The starting design was a 118-residue nanobody modelled against a DUF3889 domain-containing protein from Bacillota. All structures and changes in binding described here were computed from predicted interfaces, and none was measured.

Target sequence: MLHMFNDVITFPPMKQGRTLVKTYNTYPNAIKQVSASLAGIDYGFSEEQGMFFRSETEVSSTVLTPYQFQISVTFGFRSRQFDKPTDAHIKYNVIAEFR

Starting nanobody: EVQLVESGGGLVQPGGSLRLSCTASGMSGRINAMGWYRQAPGNQRELAATIFGERDTYYADSVKGRFTISRDKNTVYLQMNSLKPEDTAVYYCHLFPASGGIISAEYWGQGTQVTVSS

Folding the sequences together gives this model.
């Protein structure tokens, strides 16, 4: 059986790339496999802050136990002139398959 | 509001034993999972043991055979035997309430220090 849903991780304003995680419980449904994919990115700079020249976003999943998994999101960017971006909201889709 | 109160940490010599306990209060529903994570200085928090429902247990490979998790109603216990210096960490109680679906809501205790040293 497949269960599909969306979730979001919000990154506070920061200068360096960072990984944040969410942990999910599926008990009593035993995990067969879990897949996560990037669904959306919402972040920005003002025109006065200039432009960024590199942005990285990675979404991955890890099964921790028969009934628990984690979604890990790594987000970061680099900018020449400004180093105080807004919050970033990283949306992802999760597909969990149960045994 | 759900509160987790931990006890049983302390200083122990290698080969010794400790028993941790954690009691959940303020629950409005059933508990789906309770367990223990640990964090050594400079490391990320890692799973040590979890009990799902009443009796379904899971152990990290590093503690299998030495640690035993059990639950009585809203209290979870971790019996730690044959303790090693690498077991030195802050141990955090962890809880997932019962839900009709997949949930990310989880509750943590404030942690109890376990130190294994001669």
């Amino acid at each position: 059986m497949l269960h599909m849903f969306n979730d979001v991780i919000t990154f506070p304003p920061m200068k360096q790339g960072r990984t944040l995680v969410k942990t999910y419980n599926t008990y009593p449904n035993a995990i067969k496999q879990v897949s996560a994919s990037l669904a959306g990115i919402d972040y920005g700079f003002s025109e006065e802050q200039g432009m960024f020249f590199r942005s990285e976003t990675e979404v991955s999943s890890t099964v921790l136990t028969p009934y628990q998994f984690q979604i890990s999101v790594t987000f970061g960017f680099r900018s020449r002139q400004f180093d105080k971006p807004t919050d970033a909201h990283i949306k992802y889709n999760v597909i969990a398959e149960f045994r | 509001e759900v509160q987790l109160v931990e006890s049983g940490g302390g200083l122990v010599q290698p080969g010794g034993s400790l028993r941790l306990s954690c009691t959940a209060s303020g629950m409005s529903g059933r508990i789906n999972a309770m367990g223990w994570y640990r964090q050594a200085p400079g490391n990320q928090r890692e799973l040590a043991a979890t009990i799902f429902g009443e009796r379904d247990t899971y152990y990290a490979d590093s503690v299998k055979g030495r640690f035993t998790i059990s639950r009585d109603k809203n209290t979870v216990y971790l019996q730690m035997n044959s303790l090693k210096p690498e077991d030195t960490a802050v141990y955090y109680c962890h809880l997932f309430p019962a839900s009709g679906g997949i949930i990310s809501a989880e509750y943590w205790g404030q942690g109890t220090q376990v130190t294994v040293s001669s």

Residues are numbered sequentially along each chain, without an antibody numbering scheme. In CDR3, Ile102 lay against a largely aromatic target patch formed by His3, Phe5, Tyr24, Thr26, Phe69 and Phe98. Nanobody Phe96 and Ser104 rested along the target strand from Lys22 to Asn25, and Ile103 made a backbone-to-backbone hydrogen bond with Asn25. Asn32 of CDR1 and Phe52 and Asp56 of CDR2 gathered around the target's loop residue Tyr27, while Phe52 and Tyr58 covered the target segment from Leu64 to Gln68. Each candidate was made from, and compared with, the best design so far, called the parent.

## Candidate 1: positions 58 and 101

Tyr58→Ile with Gly101→Ile was predicted to be helpful. Ile58 kept contact with target Thr65 and Pro66 but gave up a hydrogen bond to the Leu64 backbone. Gly101 had only grazed target Asn25, whereas Ile101 reached Phe98, plausibly burying more nonpolar surface. Nanobody Asn32 and framework Tyr37 also gained hydrogen bonds to target Asn25 and Gln68, respectively, although Phe52 and Phe96 each lost some contact. Neither mutation could be credited alone, and both passed into the new parent.

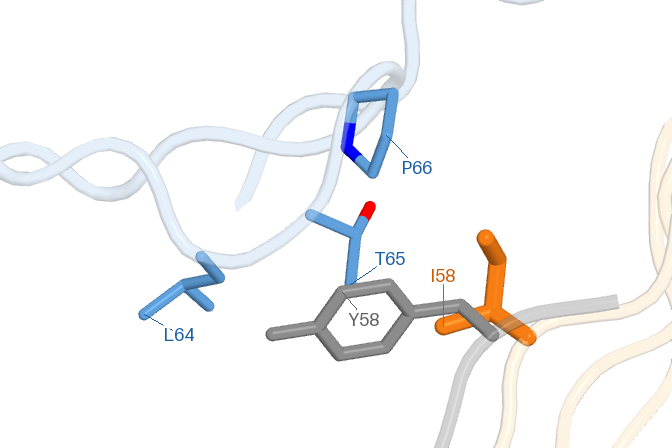
Tyr58→Ile, with the old side chain in gray, the new one in orange and target Leu64, Thr65 and Pro66 in blue. Dashes in these pictures mark polar contacts in a single prediction; the text goes by what most predictions agree on, which may be fewer bonds.

## Candidate 2: position 101

Ile101→Val was predicted to be harmless, with no real gain. Valine kept the contact with target Phe98 and also touched His3, suggesting that either β-branched hydrophobic residue could serve here. The parent retained isoleucine.

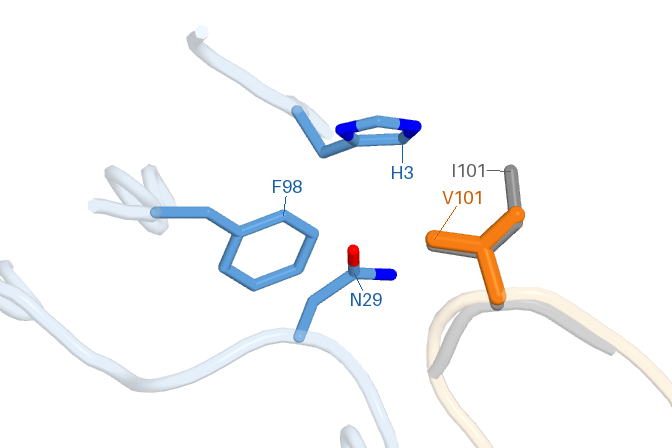
Ile101→Val near target His3, Asn29 and Phe98.

## Candidate 3: positions 96 and 101

Combining Phe96→Trp with Ile101→Gly was predicted to be very harmful. In the parent, these residues touched target Asn25 and Phe98, respectively, but the candidate could not be placed reliably. The larger indole may have crowded the strand, or glycine may have loosened CDR3 while giving up a nonpolar contact. The pair was discarded.

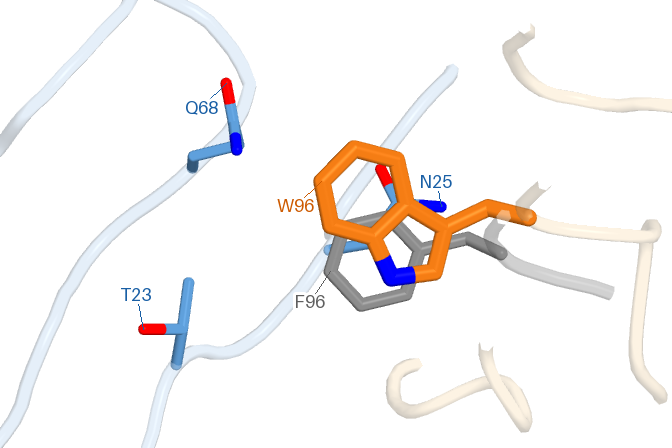
Phe96→Trp with target Thr23, Asn25 and Gln68.

## Candidate 4: positions 32 and 101

The predicted effect of Asn32→Asp with Ile101→Asn was harmful. Asp32 still lay against target Tyr27 but lost the hydrogen bonds to Asn25 and the Tyr27 backbone, perhaps because a carboxylate cannot donate them as an amide can. Polar Asn101 left Phe98 and found no stable partner. Hydrogen bonds from nanobody Asp56 and Ile103 also disappeared, and the parent was kept.

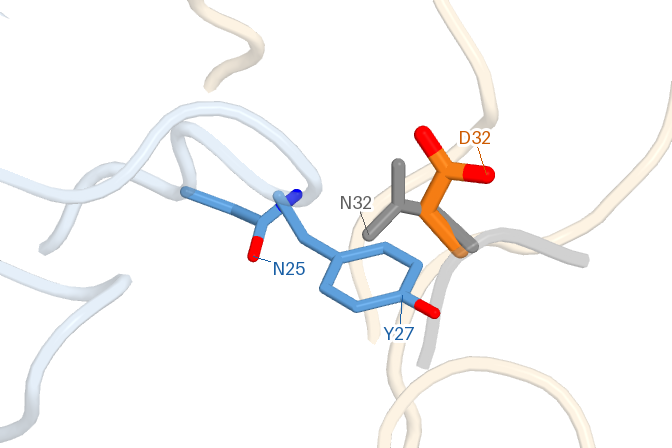
Asn32→Asp beside target Asn25 and Tyr27.

## Candidate 5: positions 52 and 56

Phe52→Ser together with Asp56→Met was predicted to be harmful. The phenyl ring had spanned target Tyr27, Tyr67 and Gln68, of which serine reached only Tyr27. Met56 touched both tyrosines but lacked aspartate's hydrogen bond to Tyr27. The flexible methionine may have been a poor substitute for the lost ring, and neither mutation was retained.

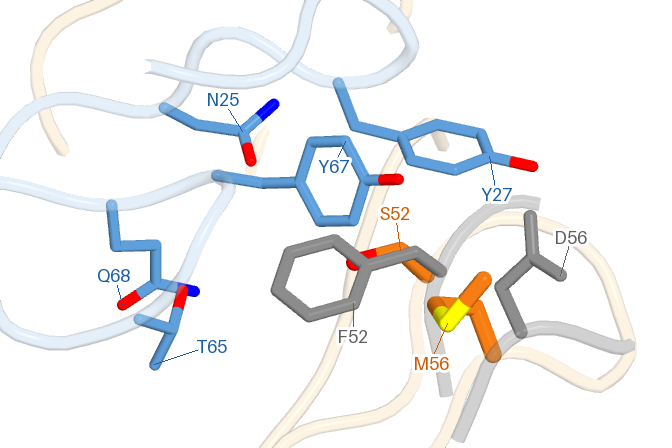
Phe52→Ser and Asp56→Met among target Asn25, Tyr27, Thr65, Tyr67 and Gln68.

## Candidate 6: positions 56 and 101

Asp56→Phe with Ile101→Asn was predicted to be severely harmful, and was rejected. One mutation put a bulky ring where aspartate had bonded to target Tyr27, and the other put a polar amide where isoleucine had met Phe98. No dependable model of the complex emerged, so contacts could not apportion the loss.

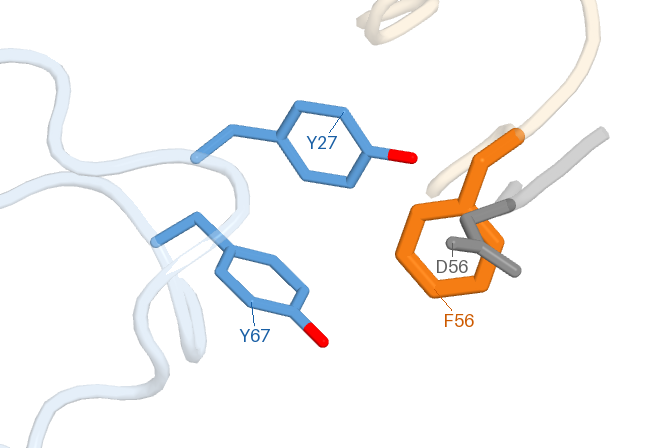
Asp56→Phe beside target Tyr27 and Tyr67.

## Candidate 7: positions 56 and 101

Pairing Asp56→Glu with Ile101→Pro was predicted to be harmful. The longer glutamate still touched target Tyr27 but moved its hydrogen bond to Tyr67. Proline touched target His3 in place of Phe98, and its ring may have constrained CDR3 unfavorably. Either change could have been responsible, and the parent stood.

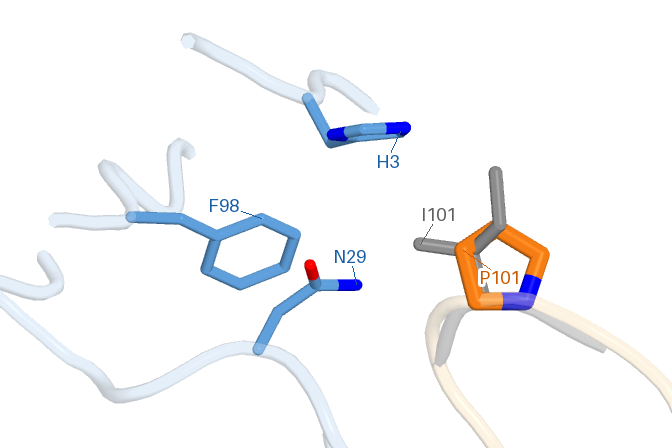
Ile101→Pro near target His3, Asn29 and Phe98.

## Candidate 8: positions 52 and 102

For Phe52→Tyr with Ile102→Asp, the prediction was strongly harmful. No credible binding arrangement was found. The first mutation added only a hydroxyl to the ring beside target Tyr27, Tyr67 and Gln68. The second introduced a charge where isoleucine had met Phe5, Phe69, Phe98 and their neighbors. Since burying a carboxylate is costly, Asp102 was the likelier cause. The candidate was dropped.

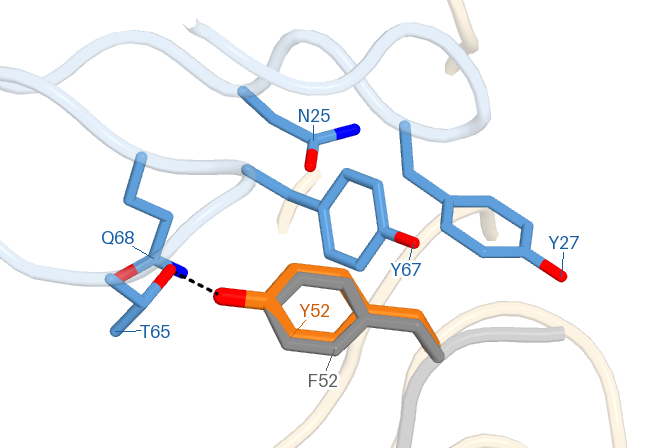
Phe52→Tyr with target Asn25, Tyr27, Thr65, Tyr67 and Gln68.

## Candidate 9: positions 52 and 58

Phe52→Tyr with Ile58→Tyr was predicted to be helpful. Tyr52 preserved the ring contacts with target Tyr27, Tyr67 and Gln68 and added hydrogen bonds to Thr65 and Gln68, so its hydroxyl appeared well matched to this polar edge. The restored Tyr58 touched Thr65 and Pro66, as isoleucine had, and nanobody Phe96 gained contact with Gln68. The new bonds offered a plausible explanation, although Tyr52 was not tested alone. Both tyrosines entered the parent.

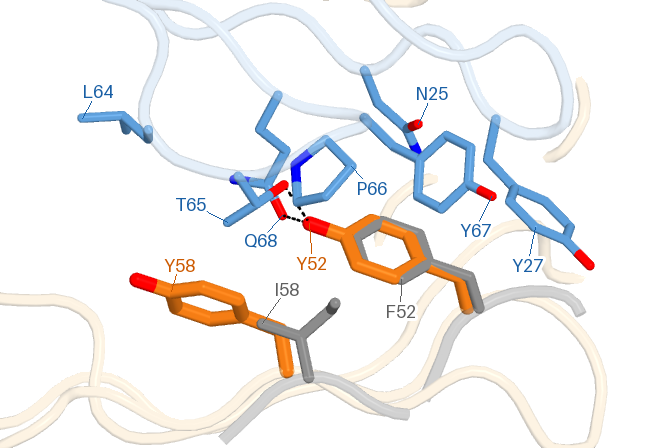
Phe52→Tyr and Ile58→Tyr with target Asn25, Tyr27 and Leu64 through Gln68.

## Candidate 10: positions 33 and 52

Ala33→Phe with Tyr52→Ser was predicted to be highly harmful. Alanine had scarcely reached target Asn25, while Phe33 lay against both Asn25 and Gln68. Ser52, however, lost the hydrogen bonds to Thr65 and Gln68. Nanobody Asn32 also lost its bond to Asn25, and Asp56 shifted from target Tyr27 to Tyr67. The new ring apparently could not replace the old one and may itself have disturbed its neighbors. The parent was unchanged.

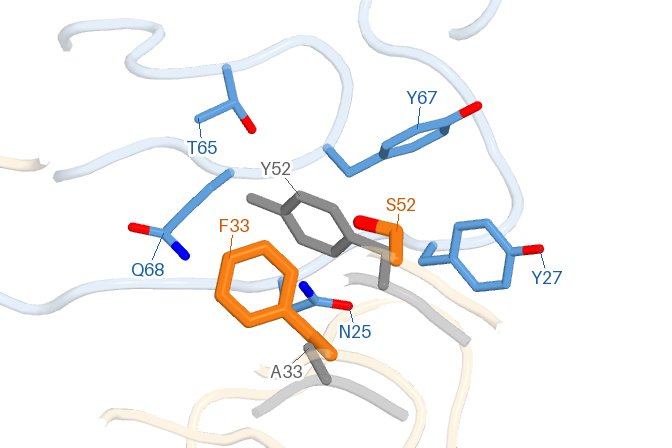
Tyr52→Ser and Ala33→Phe among target Asn25, Tyr27, Thr65, Tyr67 and Gln68.

## Candidate 11: position 56

On its own, Asp56→Thr was predicted to be harmless. Threonine stayed against target Tyr27 without forming the hydrogen bond, which implied that neither this bond nor the negative charge was essential. With nothing gained, aspartate remained.

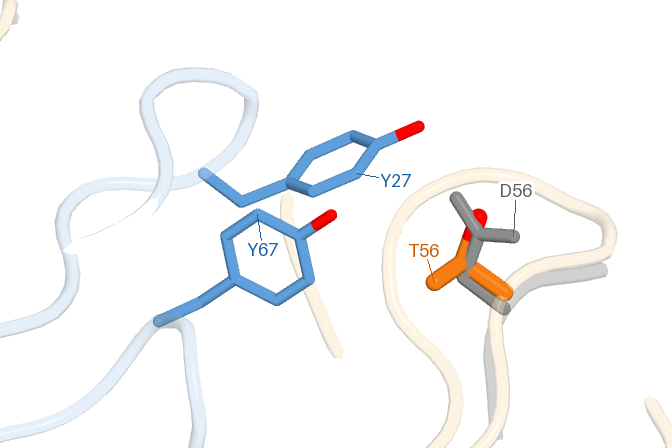
Asp56→Thr beside target Tyr27 and Tyr67.

## Candidate 12: position 105

The single mutation Ala105→Asp was predicted to be helpful. Neither residue made a persistent contact with the target, so the contacts did not explain the gain. An effect on CDR3 conformation or longer-range electrostatics was possible but unconfirmed. Asp105 was carried forward.

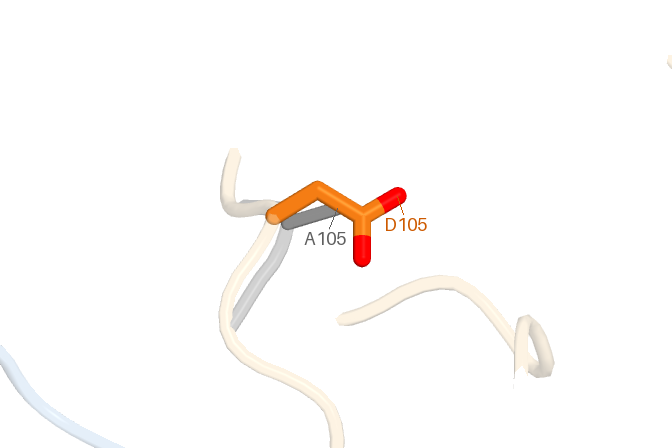
Ala105→Asp, with no target residue near enough to be drawn.

## Candidate 13: positions 52 and 101

Tyr52→Glu with Ile101→Leu was predicted to be very harmful. The nanobody shifted on the target, and Glu52 formed a salt bridge with target Arg18 in place of tyrosine's contacts with Tyr27, Thr65, Tyr67 and Gln68. Leu101 did not hold isoleucine's contacts with His3 and Phe98, and nanobody Asp56 left Tyr27. The ion pair apparently could not offset these losses, and the parent was retained.

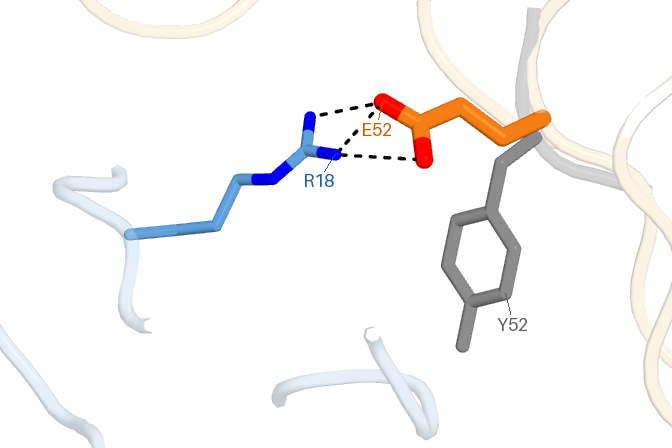
Tyr52→Glu with target Arg18, the old nanobody superimposed on the new pose.

## Candidate 14: positions 56 and 96

Together, Asp56→Phe and Phe96→Leu were predicted to be severely harmful. Phe56 lay against target Tyr67, abandoning the Tyr27 contact made by aspartate. Leu96 kept target Asn25 and Gln68 but no longer reached Thr23. Both CDR2 and CDR3 thus lost contacts, and neither mutation was adopted.

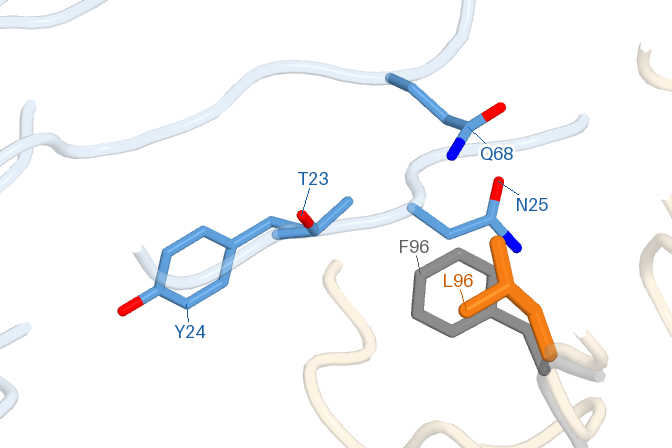
Phe96→Leu with target Thr23, Tyr24, Asn25 and Gln68.

## Candidate 15: position 96

Phe96→Leu alone was predicted to be harmful. Leucine again fell short of target Thr23, and nanobody Asp56 lost its hold on Tyr27, suggesting that the phenyl ring helped seat the wider interface. The loss was smaller than in the previous candidate, indicating that Phe56 had added a cost of its own. Phe96 stayed.

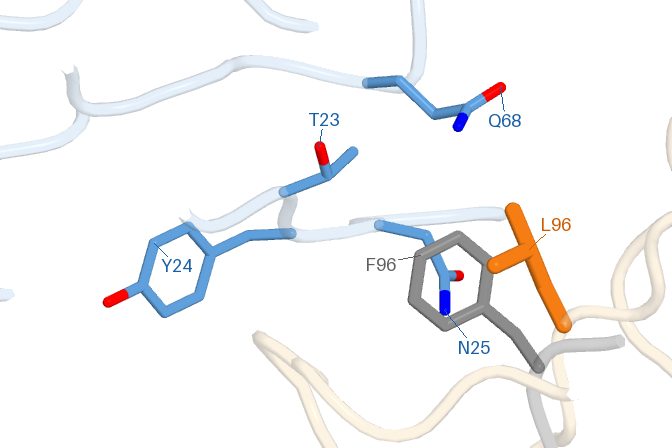
Phe96→Leu as a single mutation, beside target Thr23, Tyr24, Asn25 and Gln68.

## Candidate 16: positions 52 and 96

Tyr52→Ile with Phe96→Leu was predicted to be strongly harmful, and was discarded. Both original rings had touched target Gln68, and without them the complex could not be modelled with confidence. Because Leu96 alone had cost less, Ile52 appeared to deepen the loss, probably because it offered neither tyrosine's flat ring nor its hydroxyl.

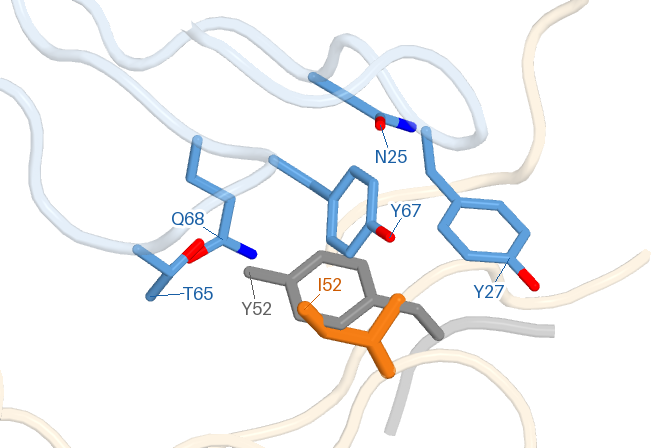
Tyr52→Ile with target Asn25, Tyr27, Thr65, Tyr67 and Gln68.

## Candidate 17: positions 102 and 104

The combination of Ile102→Val and Ser104→Glu was predicted to be harmful. Valine remained on the aromatic patch but lost target Phe98. Glu104 kept serine's contact with Tyr24 while bringing a negative charge close to target Asp7. Reduced burial and charge repulsion could each have contributed, and the parent was kept.

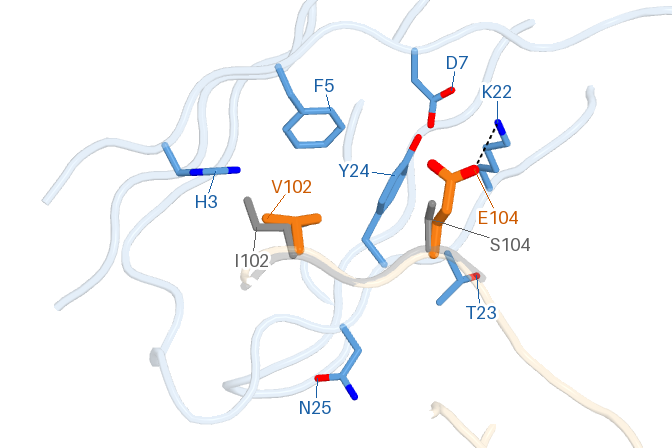
Ile102→Val and Ser104→Glu with target His3, Phe5, Asp7 and Lys22 through Asn25.

## The final design and the target's preferences

Candidate 12 was the best design overall: EVQLVESGGGLVQPGGSLRLSCTASGMSGRINAMGWYRQAPGNQRELAATIYGERDTYYADSVKGRFTISRDKNTVYLQMNSLKPEDTAVYYCHLFPASGIIISDEYWGQGTQVTVSS

It differed from the start by Phe52→Tyr, Gly101→Ile and Ala105→Asp. Its predicted binding was far better than that of the starting nanobody, although confidence in the modelled interface was only moderate.

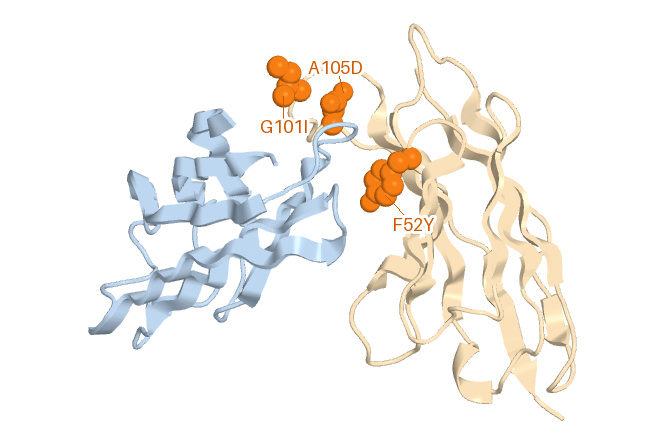
The final complex, with the target in pale blue, the nanobody in pale orange and side chains differing from the start as orange spheres.

The predictions favored hydrophobic CDR3 residues against the target's aromatic patch, with isoleucine at nanobody position 102 and isoleucine or valine at 101. Along the neighboring target strand, they favored phenylalanine over leucine at 96, and the best design kept the backbone bond from Ile103 to target Asn25. Around target Tyr27, Thr65 and Gln68, they favored a ring bearing a hydroxyl at 52 and a compact polar residue, aspartate or threonine, at 56, supported by hydrogen bonds from Asn32 and Tyr37. Position 58 appeared to accept tyrosine or isoleucine, and aspartate was preferred to alanine at 105 for reasons the contacts left open.

The predictions disfavored removing the ring at 52 or placing a bulky one at 56. Acidic residues at 32, 102 or 104, tryptophan at 96, and glycine, asparagine, proline or leucine at 101 also appeared in poorer candidates, although these warnings rested on paired mutations and were less certain.